Designing a minibinder for the chemotaxis protein CheW

The target is the bacterial chemotaxis protein CheW: MSDLHVVLKVADTEYVISAADVLHMESFAGATRVPGARSYVGGLVQIRGRVVPVVDLRVRFGLPSAEPTLDSRVIVVQRGGRTVGLLVDSAREVVNIAEGELRPPPEVMAEESAGFVRAVAKLGERLVMLVDVGRIIGEEQDHGI

The starting minibinder is: MTFRERIIRGFRRRYPEFAGQIEAFLDELDIPEDDSEEVRRLLRAFARIALRLIRQAIRARRQ

Every structure and every change in binding described here is a prediction, not a measurement.

What does p.Gln21Pro do in the binder's second helix? The variant is predicted to bind more tightly. Glutamine's hydrogen bond to the backbone of target Val108 gives way to a proline ring resting against Pro106 and Val108, suggesting that this patch rewards nonpolar contact. This design becomes the parent sequence, on which each round builds until something improves on it.

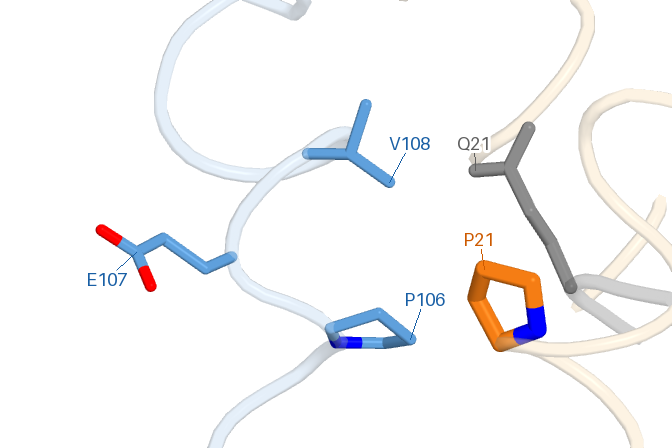
The p.Gln21Pro site, with the old side chain gray, the new one orange, and target Pro106, Glu107 and Val108 blue. The close-ups each come from a single predicted structure, whose polar contacts are dashed; only those that persist from model to model count as bonds in the text.

How does p.Gln56Leu, in the third helix, fare? Much tighter binding is predicted, and the substitution is kept. Glutamine only grazes target Ser113, Gly115 and Phe116, whereas leucine settles against Phe61 and Phe116. Covering these aromatic residues probably outweighs the loss of binder Arg48's salt bridge to target Asp12.

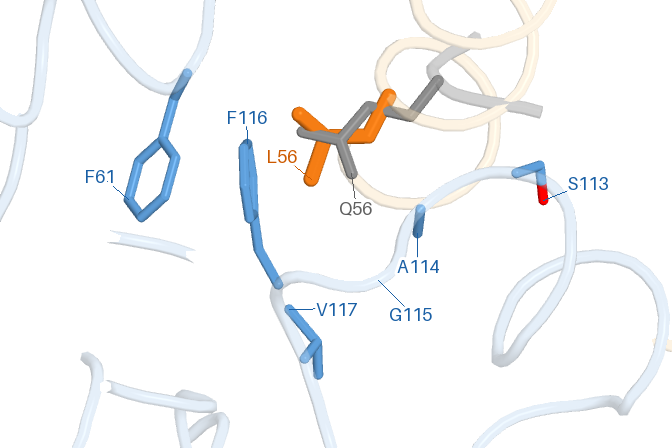
The p.Gln56Leu site beside target Phe61, Ser113 and Phe116.

Does p.Ile31Thr, in a binder loop, matter? Yes, it is predicted to bind much more weakly than the parent sequence. Isoleucine merely brushes target Lys122, and threonine has no lasting contact. The cost may be indirect, since binder Phe25 loses target Arg103 and Pro104, and binder Glu28 loses a backbone hydrogen bond to that arginine.

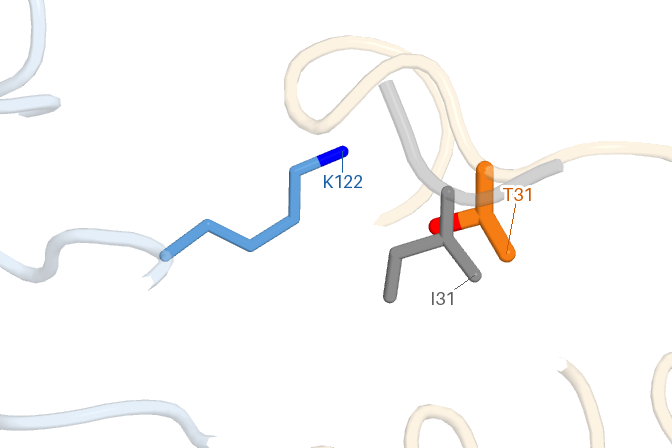
The p.Ile31Thr site beside target Lys122.

What follows from p.Ile49Val in the third helix? This design is predicted to bind more tightly and becomes the parent sequence. Valine is one carbon smaller but meets the same hydrophobic target residues, Val120, Leu127 and Met129, so the contacts do not explain the gain.

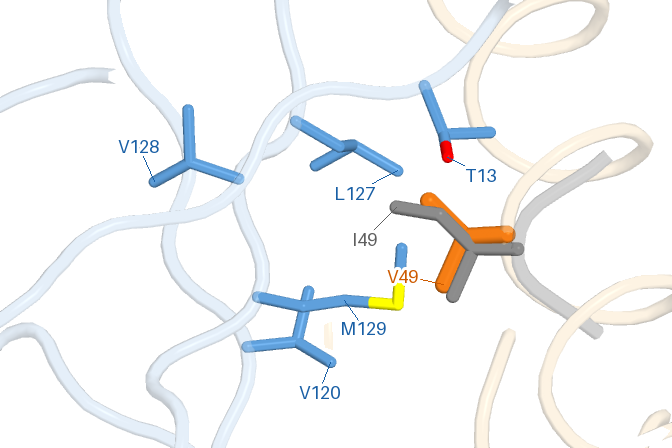
The p.Ile49Val site with target Val120, Leu127 and Met129.

What if p.Glu38Arg reverses a charge early in the third helix? Predicted binding is essentially unchanged, and the parent sequence stays. Arginine still touches target Glu125 and removes the close pairing of negative charges, so that repulsion apparently costs little.

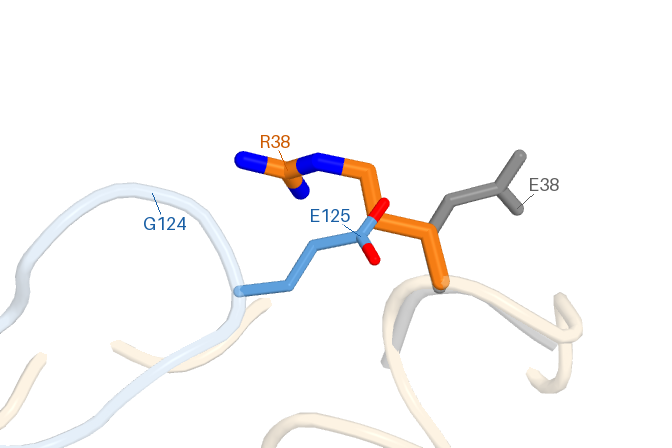
The p.Glu38Arg site with target Gly124 and Glu125.

How does p.Arg52Lys, midway along that helix, compare? It is predicted to bind far more weakly. Arginine forms a salt bridge with target Asp12, hydrogen bonds to Tyr15 and lies against Leu63 and Met129. Lysine touches only Thr13 and Met129. Positive charge alone seems insufficient without arginine's reach and broad hydrogen-bonding tip.

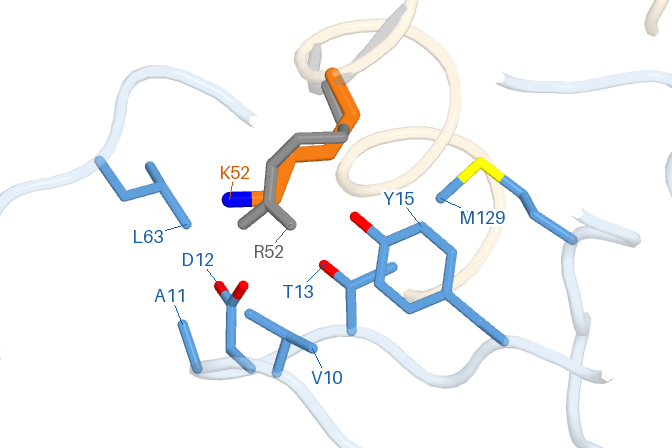
The p.Arg52Lys site among target Asp12, Thr13, Tyr15 and Met129.

Where does p.Ile22Asp, in the second helix, lead? The prediction is for much weaker binding. Isoleucine leans on target Met109, where a charged carboxylate would likely be costly to bury. The variant cannot be placed reliably on the target, so its contacts are unknown.

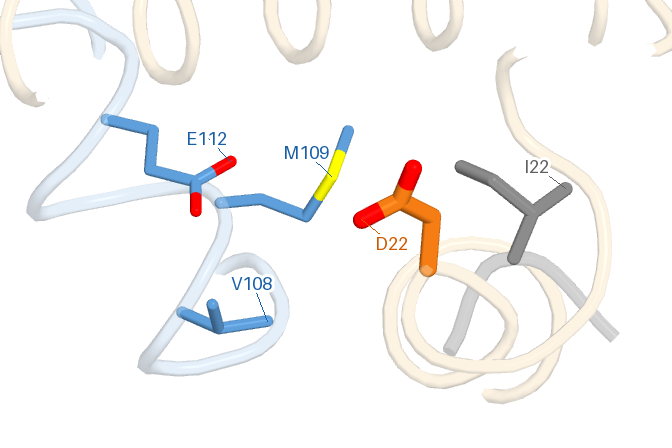
The p.Ile22Asp variant overlaid on the parent sequence's pose, near target Val108, Met109 and Glu112.

What happens with p.Arg52Pro? The design is predicted to bind much more weakly. Like lysine, proline touches target Thr13 and Met129 but forfeits the polar links to Asp12 and Tyr15. Binder Arg48 also loses its hydrogen bond to the target's Asp12 backbone, and proline may strain the helix here.

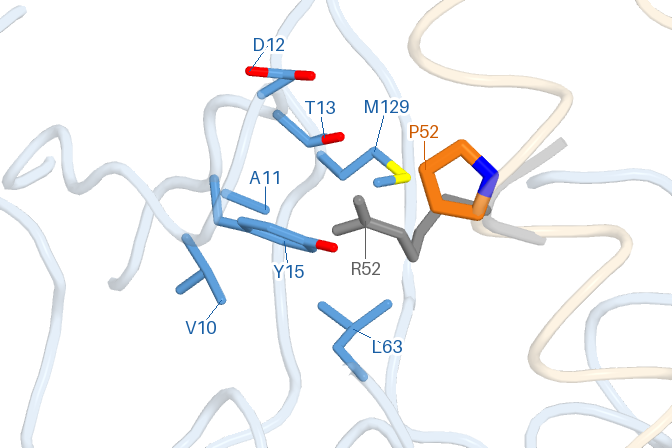
The p.Arg52Pro site among target Asp12, Thr13, Tyr15 and Met129.

What does p.Ala60Ile do near the binder's C terminus? Binding is predicted to weaken. Alanine sits against target Ser113, while isoleucine meets Ala114 instead. A small side chain may fit this spot more easily, and alanine also favors a helix.

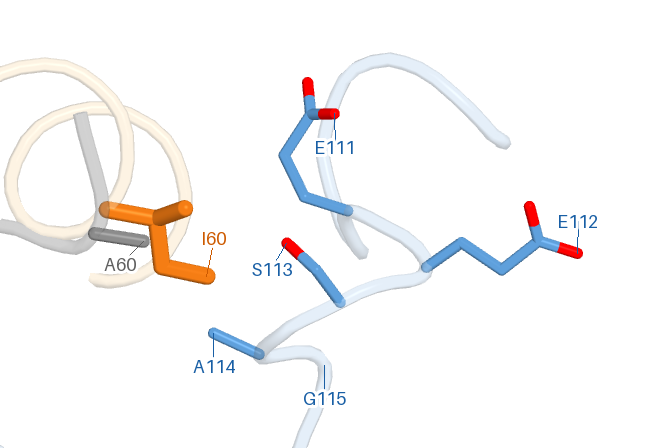
The p.Ala60Ile site beside target Ser113 and Ala114.

And p.Phe18Ile, in the second helix? This variant is predicted to bind more weakly. Its contact moves from target Met109 to Val108, and binder Pro21 loses target Pro106. The aromatic ring plausibly reaches the methionine better than the shorter isoleucine can.

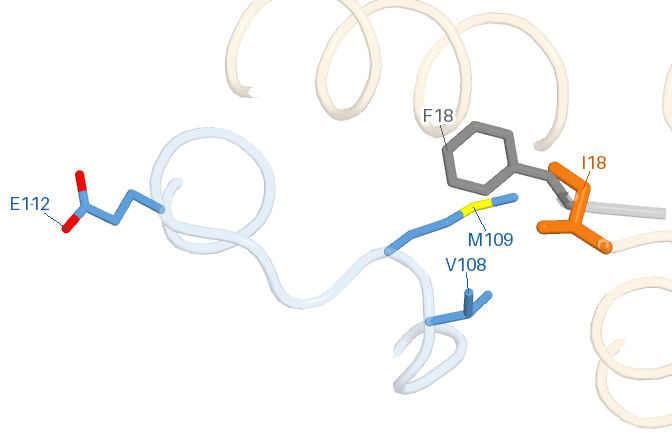
The p.Phe18Ile site with target Val108 and Met109.

What comes of p.Leu53Asn in the third helix? Predicted binding falls sharply. Leucine nestles among target Pro105, Met109 and Val117, a nonpolar group that probably offers an amide little in return for shedding water. That remains an inference, because the variant's placement is uncertain.

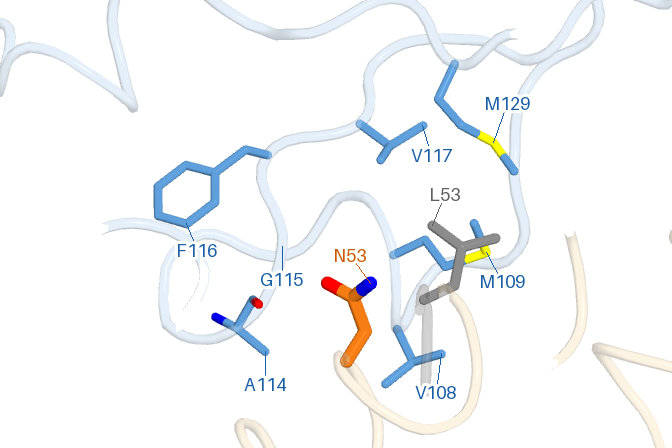
The p.Leu53Asn site near target Met109, Val117 and Met129.

Does p.Ile54Val, one position along, make a difference? It is predicted to bind about as tightly as the parent sequence and is not kept. Valine retains only a trace of isoleucine's contact with target Met109. New contacts, from binder Arg41 and Ala60 to target Glu125 and Glu112 respectively, may compensate.

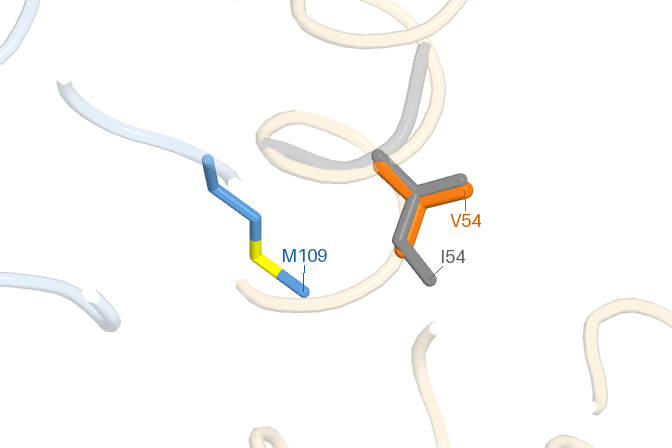
The p.Ile54Val site beside target Met109.

How does the design respond to p.Leu29Glu in the second helix? It is predicted to bind far more weakly. Leucine rests against target Arg103 and makes a backbone hydrogen bond to Lys122. Glutamate hardly reaches either, despite their positive charges. Opposite charges nearby do not guarantee a salt bridge.

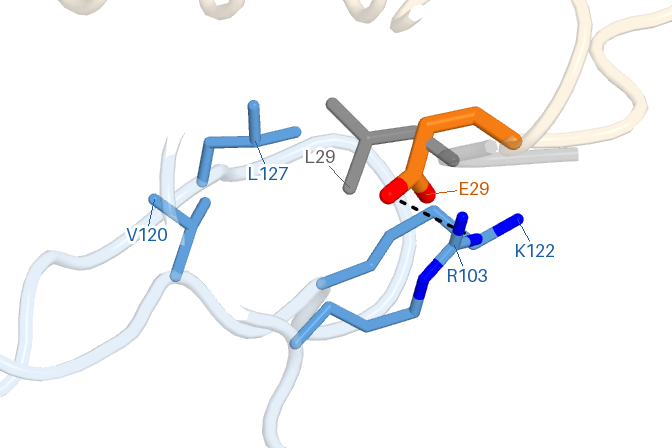
The p.Leu29Glu site with target Arg103 and Lys122.

What about p.Leu53Gln? Much weaker binding is predicted, with no dependable model of the complex. Glutamine is longer than asparagine, yet neither stands in for leucine against target Pro105, Met109 and Val117. Polarity, more than length, looks like the shared problem.

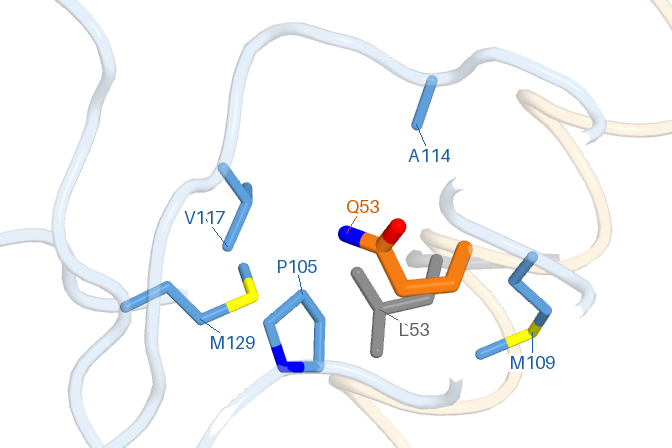
The p.Leu53Gln site near target Pro105, Met109 and Val117.

What is the effect of p.Leu56Val? The variant is predicted to bind much more weakly. Valine touches target Ala114 in place of Phe61, and binder Arg61 loses its salt bridge to target Glu112. Being hydrophobic is apparently not enough here without leucine's shape.

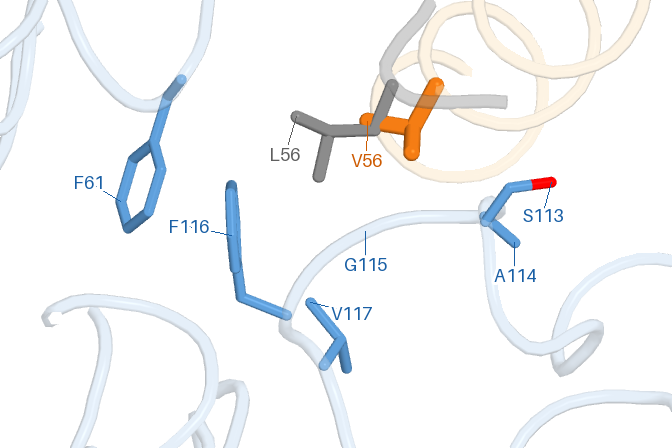
The p.Leu56Val site with target Phe61, Ala114 and Phe116.

How does a round with p.Leu42His, in the third helix, turn out? Predicted binding drops steeply. Histidine keeps leucine's contacts with target Lys122 and Glu125 but loses Leu127, and contacts elsewhere disappear too. Its flat, polar ring is probably a poor partner for that target leucine.

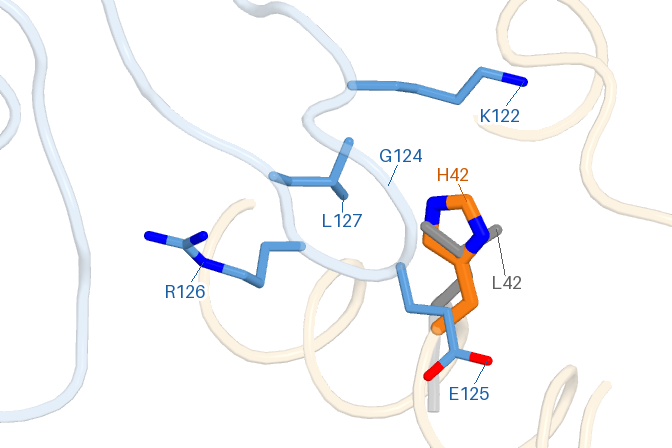
The p.Leu42His site among target Lys122, Glu125 and Leu127.

What if p.Glu38Leu removes the charge at binder position 38? The design is predicted to bind more weakly, although leucine still touches target Glu125 without the repulsion. The contacts offer no clear reason. Since glutamate and arginine fare alike, the position may simply prefer a polar side chain.

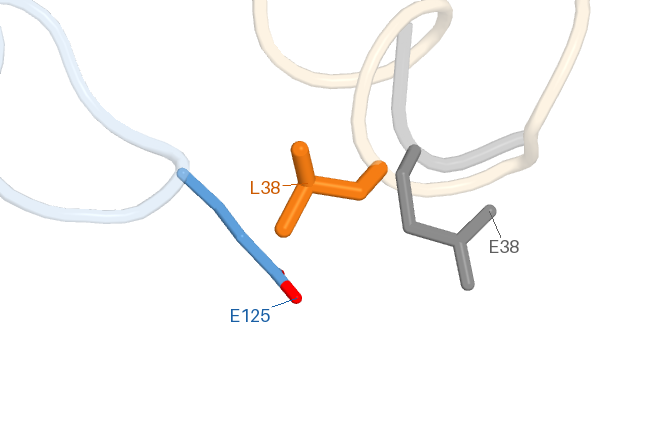
The p.Glu38Leu site beside target Glu125.

What does p.Ala57Tyr bring to the third helix? Predicted binding stays about level, so alanine remains. Where alanine only skims the surface, tyrosine lies against target Val108 and Met109. However, binder Pro21 loses target Pro106 and binder Arg61 loses its salt bridge to target Glu112, so gains and losses may cancel.

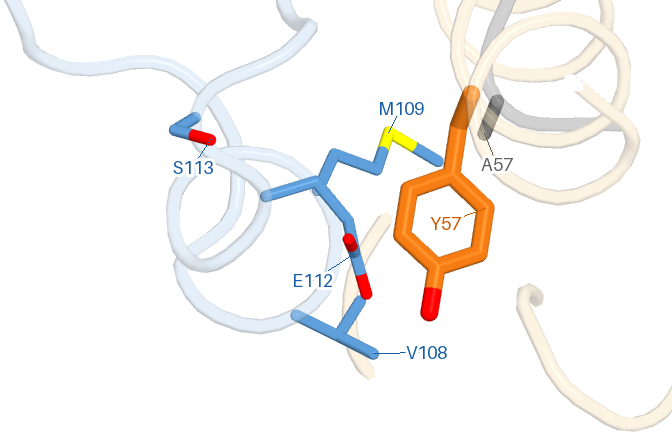
The p.Ala57Tyr site with target Val108, Met109 and Glu112.

How does p.Leu56Ile, a swap between isomers, compare? It is predicted to bind far more weakly. Isoleucine keeps the contact with target Phe61 and adds Ser113, so the contacts alone do not account for this. Like valine, it branches next to the backbone, which may suit the helix and this site less well.

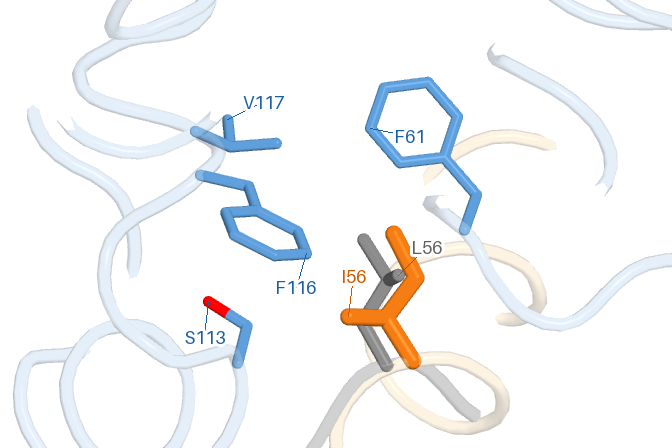
The p.Leu56Ile site with target Phe61, Ser113 and Phe116.

The best design overall carries p.Gln21Pro/p.Ile49Val/p.Gln56Leu. It is predicted to bind much more tightly than the starting minibinder, with a confidently modelled interface.

Its sequence is: MTFRERIIRGFRRRYPEFAGPIEAFLDELDIPEDDSEEVRRLLRAFARVALRLIRLAIRARRQ

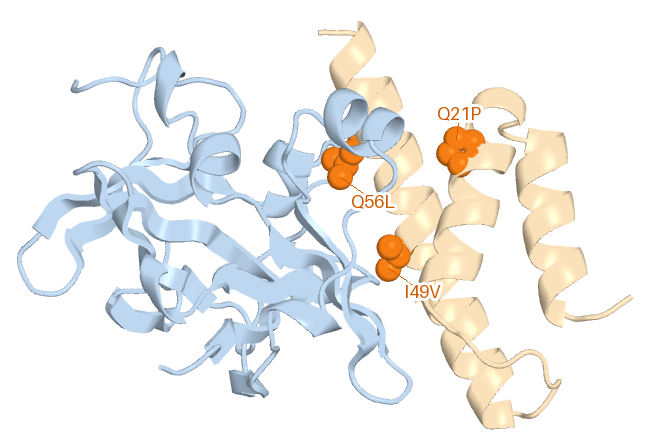
The whole complex, with CheW pale blue, the binder pale orange and the side chains of p.Gln21Pro/p.Ile49Val/p.Gln56Leu as orange spheres.

Against CheW, the predictions favor a closely fitted hydrophobic face on the binder's second and third helices. Leucines carry much of it: binder position 56 against target Phe61, 53 against target Pro105, Met109 and Val117, 42 against target Leu127, and 29 beside target Arg103 and Lys122. Binder Phe18, Pro21 and Ile22 cover the target's Pro106, Val108 and Met109, while binder Val49 suits target Val120, Leu127 and Met129. The polar anchor is binder Arg52, linked to target Asp12 and Tyr15.

On the binder, the predictions also favor keeping isoleucine at 31, alanine at 60 and a charged residue of either sign at 38. They argue against polar replacements at 22, 29, 42 and 53, lysine or proline at 52, isoleucine at 18, and valine or isoleucine at 56. Neither extra bulk at 57 nor trimming at 54 brings a predicted gain.